Side-chain preferences of a minibinder against a RidA family protein

The site considered here, on a RidA family protein, poses a problem of mixed chemistry. One helix carries leucine, phenylalanine and methionine side chains among glycines and acidic glutamates, while nearby loops add a proline and another phenylalanine. A binder must therefore meet nonpolar surface that lies directly beside charged groups, which are costly to remove from water.

The target sequence is: MEIIHVNPDSLHKNPAFSQGILVRGDHDTLYIGGQNGTDASGAIIEGGAGAQSAQAMRNVLAVLEEVGADASNVVRLAIHLHPDASLEEAFGGAMQVWGGVPSTVTVLRVAPVRPEALVEVDAVAVVPRA

The starting binder, 79 residues long, is: SIPGFTDEETARPLEVFANFAFFLADQTGVENPTDEQLAESVVELMIVYFEVKDPDDPEVLAGLYDMARSMVRKVRAEQ

Modelled complex:
Amino acid sequence: MEIIHVNPDSLHKNPAFSQGILVRGDHDTLYIGGQNGTDASGAIIEGGAGAQSAQAMRNVLAVLEEVGADASNVVRLAIHLHPDASLEEAFGGAMQVWGGVPSTVTVLRVAPVRPEALVEVDAVAVVPRA
Amino acid sequence: SIPGFTDEETARPLEVFANFAFFLADQTGVENPTDEQLAESVVELMIVYFEVKDPDDPEVLAGLYDMARSMVRKVRAEQ
């Protein structure tokens, strides 16, 4: 399995993101469902967009850990940010947990279904086939 | 410098934050963003990321803005 970050010189560059990722060779694919800023009880934690984003990313990492993967295995992040949430707070909180590992990313302003949810993150990861 | 963080631990997040500030300006339609406009976003990110104490203290803010502007200028020069 080979993960190749594709950043054409003709496109804008940002060290926190990749314009594309090409995956070569045999691998397993993990689809990570939408993660809110929920604790182990399933409750949305307090503290606003920064706290919820950090927790959502911890929940993504917890799913990755179950298959022996980490943030470097993630080839796609989809971030759903409540229209009223501060993008700076959400990104700062996510960065605390994710550490700036580059992936392909889409961020949209949209209200998650849960009333208290300021963020929802889904992801796709790739792991070497055993 | 930020208490509890080494220079290396500070420099890398600041670079990511400055690049993100440029990205955000582009995505929100801010044309020709000033160093000050970009530094505002970087300072907000710094306060959250580094858990800055007394973020309303003028001396603390002045130091954060100095670091943010310095990094914004460095990133702008690299573009």
């Amino acid at each position: 399995m080979e993960i190749i970050h594709v950043n054409p010189d003709s496109l804008h560059k940002n060290p926190a993101f990749s314009q594309g990722i090409l995956v070569r060779g045999d691998h397993d694919t993990l689809y990570i469902g939408g993660q809110n800023g929920t604790d182990a009880s399933g409750a949305i934690i307090e503290g606003g967009a920064g706290a919820q984003s950090a927790q959502a990313m911890r929940n993504v990492l917890a799913v990755l850990e179950e298959v022996g993967a980490d943030a470097s295995n993630v080839v796609r992040l989809a971030i759903h940010l409540h229209p009223d949430a501060s993008l700076e707070e959400a990104f700062g909180g996510a960065m605390q947990v994710w550490g700036g590992v580059p992936s392909t990313v889409t961020v949209l302003r949209v209200a998650p279904v849960r009333p208290e949810a300021l963020v929802e993150v889904d992801a796709v990861a790739v792991v070497p086939r055993a | 410098s930020i208490p509890g963080f080494t220079d290396e631990e500070t420099a890398r997040p600041l670079e990511v934050f400055a690049n993100f500030a440029f990205f955000l300006a582009d995505q929100t339609g801010v044309e020709n963003p000033t160093d000050e406009q970009l530094a505002e976003s970087v300072v907000e990110l710094m306060i959250v990321y580094f858990e800055v104490k007394d973020p309303d203290d003028p001396e603390v803010l002045a130091g954060l803005y100095d670091m943010a502007r310095s990094m914004v200028r460095k990133v702008r020069a690299e573009q």

All structures and mutational effects here are computed by a predictive model, and none is measured. Each design makes one mutation in the incumbent, the best binder so far, and is compared with it.

1. The first design changes N to E at position 19, in the binder's first helix, where the asparagine lies against target P15. Predicted binding is essentially unchanged, and the starting binder remains the incumbent. The glutamate meets the same proline, which suggests that this contact does not depend on a neutral amide.

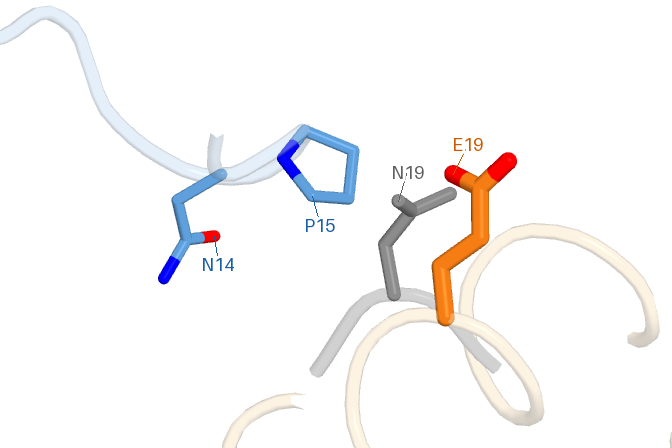
N to E at binder position 19 beside target N14 and P15, with the old side chain gray, the new one orange and target residues blue. In every panel, a dashed line is a polar contact in that particular model; only those that persist from model to model count as bonds in the text.

2. The mutation L to M at position 45 alters a second-helix residue that rests against target E88 and F91. The result is a large predicted gain, and this design becomes the incumbent. Methionine keeps both partners, while binder F17 gains contact with target G92 and binder S41 settles against target E88. The unbranched, flexible side chain plausibly lets the binder's helices seat more closely than leucine allows.

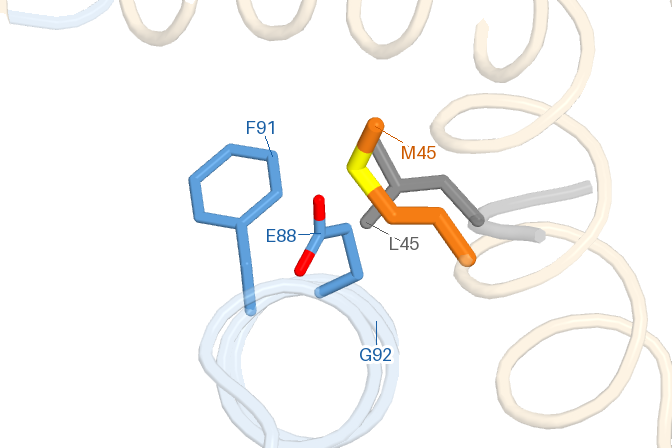
L to M at binder position 45, with target E88, F91 and G92.

3. With M45 in place, V to N at position 16 replaces a first-helix valine that touches target F91 and M95. This design is predicted to bind more weakly and is set aside. Asparagine retains M95 but loses F91, and binder F17 parts from target G92. A polar amide is probably a poor match for this nonpolar patch.

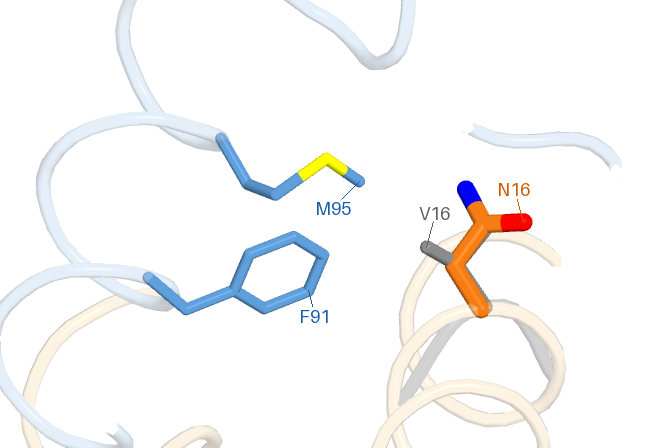
V to N at binder position 16, with target F91 and M95.

4. The same valine, in contact with target F91 and M95, is replaced by the mutation V to R at position 16. The change is computed to be unfavorable, so valine stays. Arginine reaches target M95 and G100 but gives up F91, and binder E44 comes near the like charge of target E89. Both polar replacements forfeit F91, which suggests that valine's value lies in covering that ring.

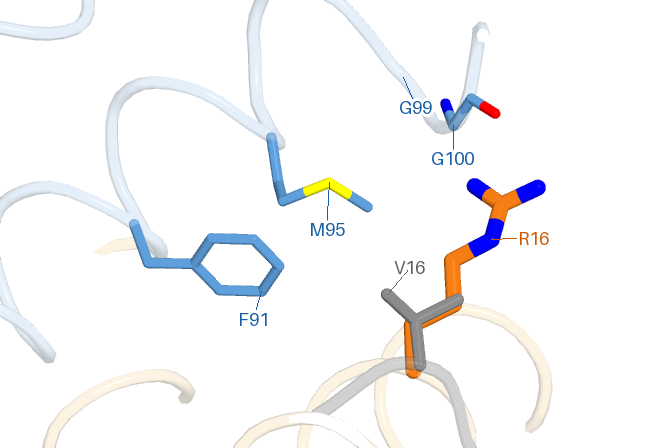
V to R at binder position 16, with target F91, M95, G99 and G100.

5. In the second helix, V to R at position 48 changes a residue lying over target G50, E89 and G92. By the model, this design is less likely to bind, and it is dropped. Arginine contacts target G50, G92 and G93, forms a salt bridge with E89 and makes a backbone hydrogen bond with Q96. These additions do not explain the loss, although a compact side chain may fit a glycine-rich surface at less cost.

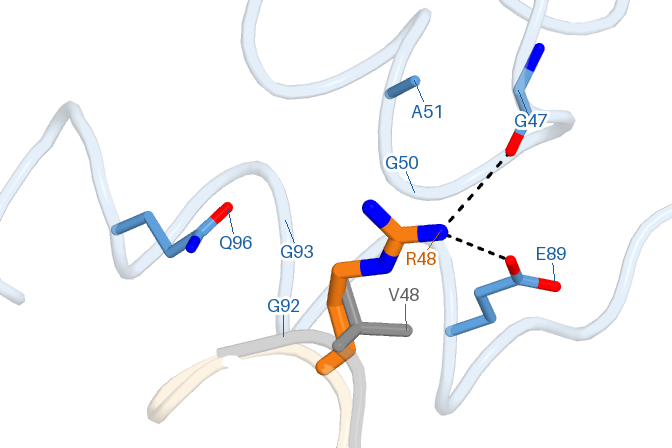
V to R at binder position 48, with target residues including G50, E89, G92, G93 and Q96.

6. The mutation R to E at position 12 reverses the charge of a first-helix residue that only grazes target G99. The prediction hardly moves, and the incumbent stands. Glutamate finds no lasting partner, as befits a peripheral position. Binder F17 also loses target G92 here, so that contact alone is unlikely to account for the preceding losses.

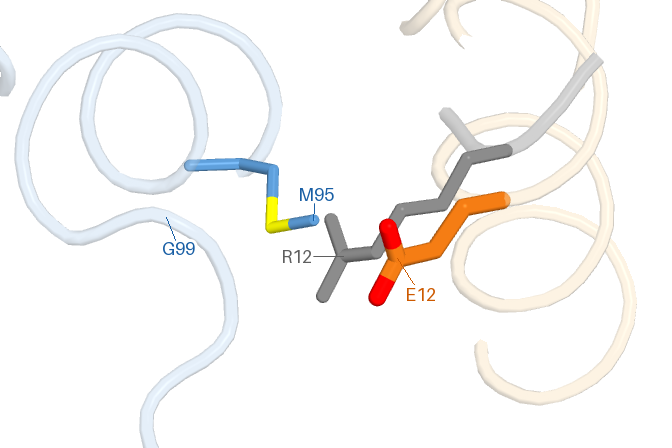
R to E at binder position 12, with target M95 and G99.

7. The mutation S to K at position 41 replaces a second-helix serine that touches and hydrogen-bonds to target E88. It is computed to be neutral and is not kept. Lysine forms a salt bridge with E88, and binder Y49 gains target G92, while binder L24 loses target E88. Exchanging one polar interaction for another may bring little net benefit.

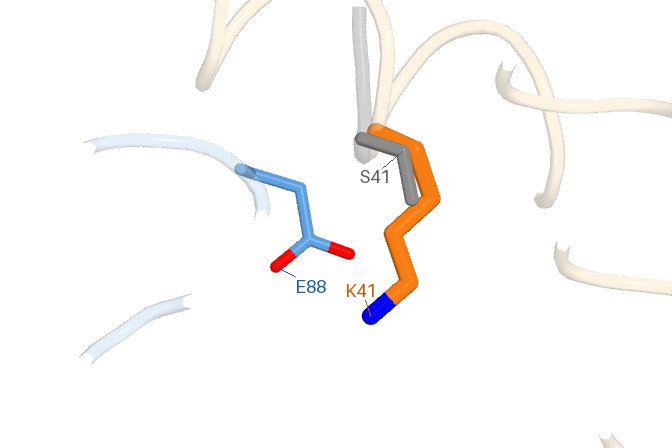
S to K at binder position 41, with target E88.

8. In the binder's first helix, F to I at position 17 removes a ring that spans target F91, G92 and M95. A large predicted loss follows, and phenylalanine is retained. Isoleucine only brushes F91 and M95, and binder V16 loses target F91 as well. Because glycine has no side chain, G92 probably leaves a hollow between its bulky neighbors that the ring fills and the shorter isoleucine cannot.

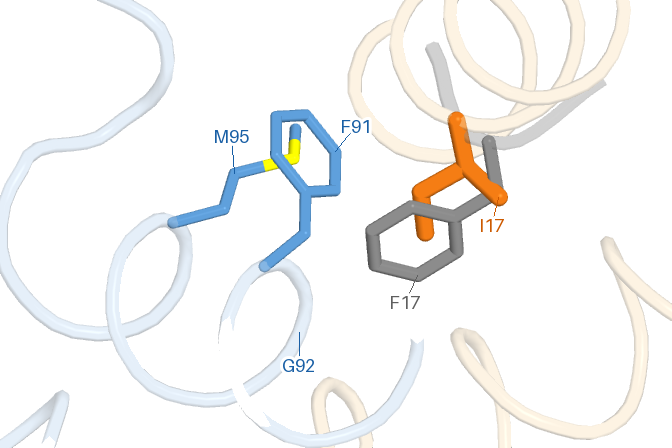
F to I at binder position 17, with target F91, G92 and M95.

9. The mutation Y to S at position 49 shortens a second-helix residue that lies along target M95 and Q96 and has a backbone hydrogen bond with the latter. The model predicts weaker binding, so tyrosine stays. Serine touches only target G92, which binder F17 loses. Binder E51 gains contact with target Q96, but this apparently cannot replace the surface that the tyrosine covers.

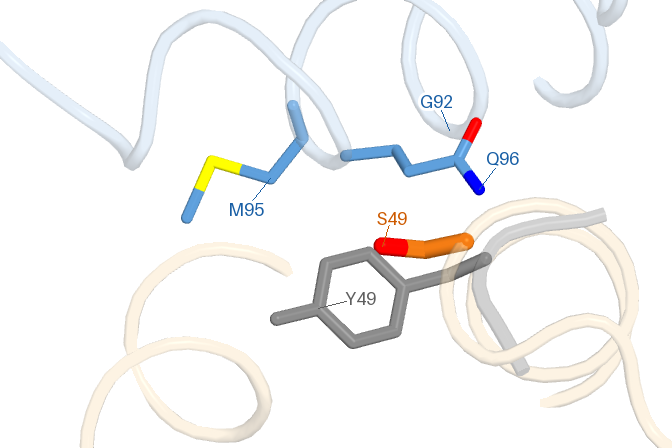
Y to S at binder position 49, with target G92, M95 and Q96.

10. The mutation F to H at position 20 alters a first-helix ring that meets target F17, L87 and F91. The design is about as likely to bind, by the model, as the incumbent, which stays. Histidine keeps both target phenylalanines but loses L87. A smaller, more polar ring thus seems sufficient here.

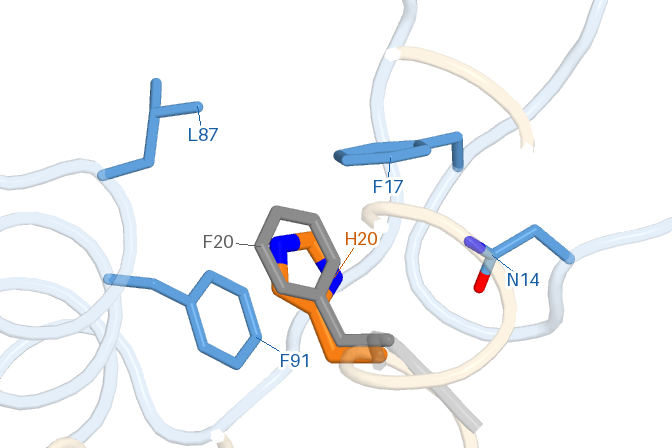
F to H at binder position 20, with target N14, F17, L87 and F91.

11. The serine that hydrogen-bonds to target E88 is varied again, with S to R at position 41. Neither a gain nor a loss is predicted, and serine is retained. Arginine forms a salt bridge with E88. The binder's first helix gains contacts with target N14 and A16, while binder F23 and L24 lose target F17 and E88, respectively. As with lysine, an ion pair from this position appears no better than serine's hydrogen bond.

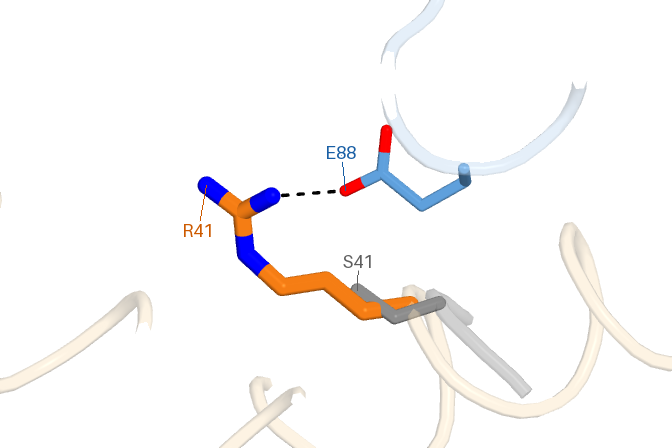
S to R at binder position 41, with target E88.

12. The mutation D to K at position 26 reverses the charge of a first-helix residue with no stable target contact. Computed binding stays level, leaving the incumbent in place. Lysine merely skims target H12, probably too lightly to matter.

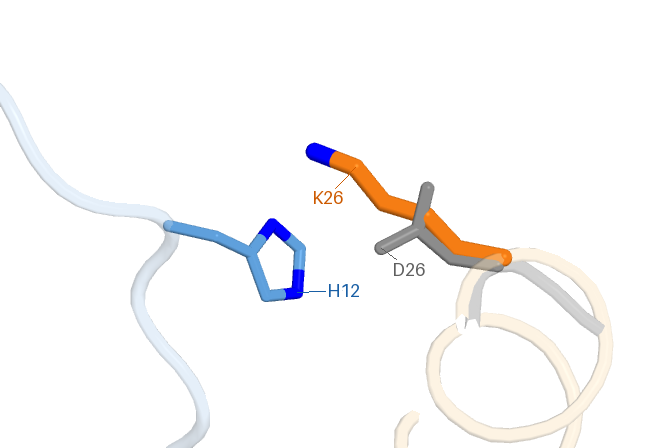
D to K at binder position 26, with target H12.

13. The mutation F to M at position 23 replaces a first-helix ring that leans on target F17. The predicted effect is negligible, and the change is not carried forward. Methionine keeps that contact, though binder L24 loses target E88. Nonpolar bulk seems to serve here whether or not it is aromatic.

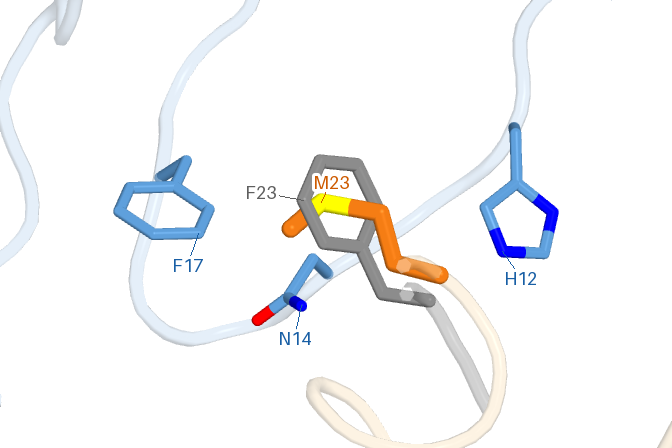
F to M at binder position 23, with target H12, N14 and F17.

14. The binder ring that covers target F91, G92 and M95 is exchanged in the mutation F to V at position 17. This design is predicted to bind far more weakly and is discarded. Valine, like isoleucine, makes only glancing contact with F91 and M95. Together the two variants suggest that hydrophobicity is insufficient without the reach and flat face of the ring, although their beta branching may also disfavor the helix.

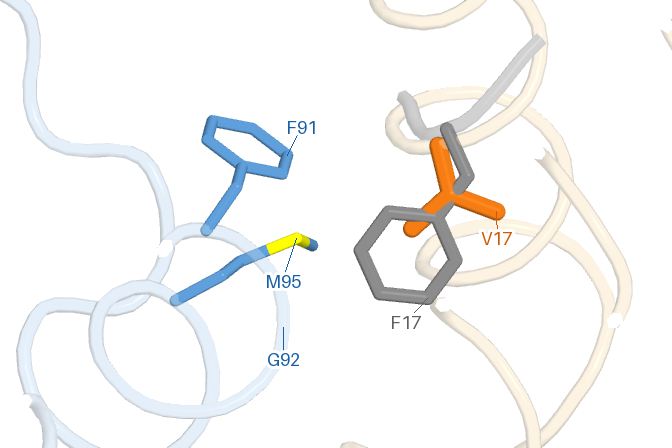
F to V at binder position 17, with target F91, G92 and M95.

15. Within the first helix, L to P at position 24 changes a residue that sits against target L87 and E88. The outcome is a predicted loss, and leucine stays. Proline holds no steady contact, and binder F23 loses target F17, while binder V16 and N19 pick up target A16 and N14. Proline lacks the amide hydrogen that a helix uses, so backbone distortion may add to the cost of removing leucine.

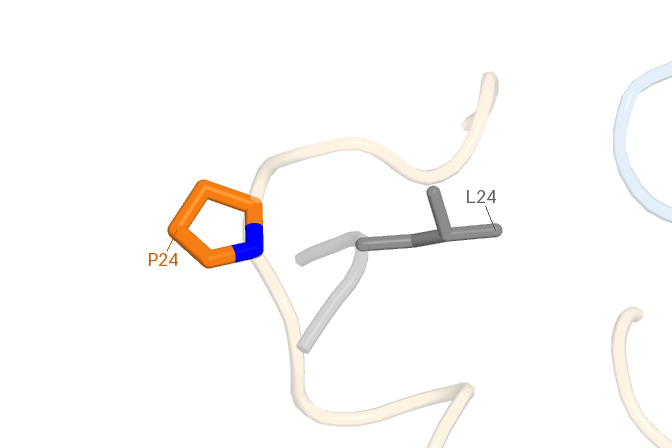
L to P at binder position 24, with the old binder laid onto the new pose and no target residue near enough to draw.

16. The mutation T to S at position 6 falls in a binder loop that makes no persistent contact with the target. It is neutral in the model, and the incumbent is unchanged. Serine is likewise out of contact, so the missing methyl group presumably has no role at the interface.

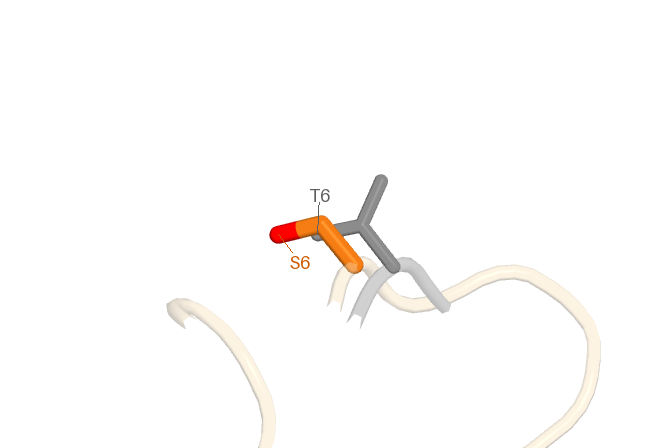
T to S at binder position 6, with no target residue near enough to draw.

17. The mutation T to R at position 28 lengthens a first-helix residue that has no stable partner on the target. The design is predicted to bind more tightly and becomes the incumbent. Arginine forms a salt bridge with target E88, although it also approaches the positive charge of target R109. The likely difference from position 41 is that this bridge adds an interaction while leaving the hydrogen bond from binder S41 intact.

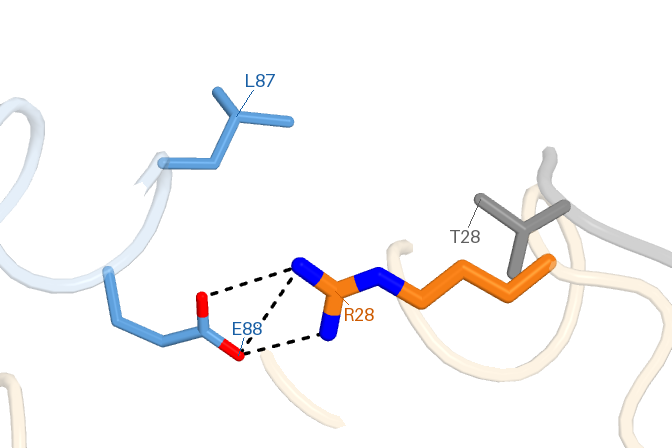
T to R at binder position 28, with target L87 and E88.

18. In the binder carrying M45 and R28, E to K at position 44 replaces a second-helix glutamate that hydrogen-bonds to target S86 and lies against the similarly charged target E88. Predicted binding is about the same, so glutamate remains. Lysine still touches E88 but forms no salt bridge and loses the bond to S86. Relief of repulsion may roughly cancel that loss.

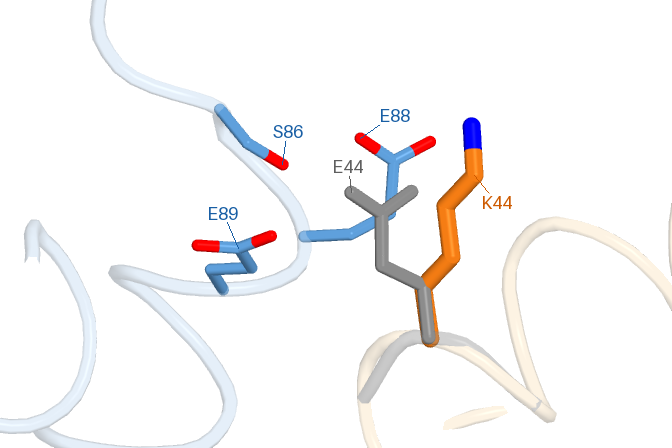
E to K at binder position 44, with target S86, E88 and E89.

The best binder overall is design 17, which combines L to M at position 45 with T to R at position 28. It is predicted to bind far more tightly than the starting binder, and its interface is modelled with confidence.

Its sequence is: SIPGFTDEETARPLEVFANFAFFLADQRGVENPTDEQLAESVVEMMIVYFEVKDPDDPEVLAGLYDMARSMVRKVRAEQ

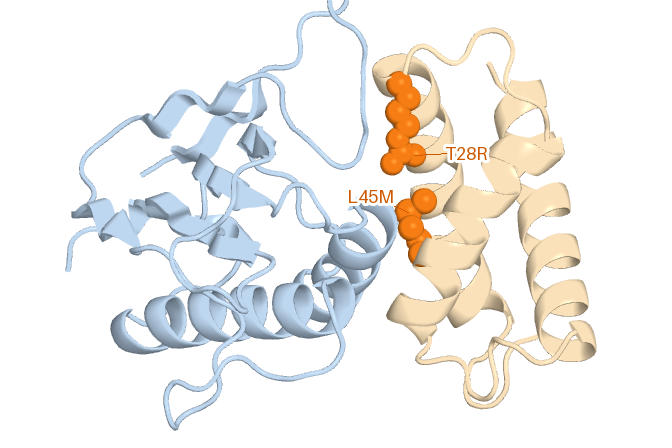
The whole final complex, with the target pale blue, the binder pale orange and the side chains that differ from the start as orange spheres.

The predictions favor a binder whose two interface helices cover target F91, G92 and M95 with closely fitting nonpolar side chains. The strongest preferences in the binder are for phenylalanine at position 17 and for methionine over leucine at 45. Valines at 16 and 48, leucine at 24 and a tyrosine at 49 that extends to target Q96 support this core. At the acidic edge, the model favors an arginine at binder position 28 paired with target E88, whereas positive charge at 41 or 44 brings no advantage.

Binder positions 20 and 23 accept histidine and methionine, respectively, and positions 6, 12, 19 and 26 tolerate the substitutions tried. The predictions disfavor shorter branched side chains at 17, polar or charged ones at 16, arginine at 48, serine at 49 and proline at 24. In this series, a salt bridge improves predicted binding only where it adds to the interface without displacing an existing interaction.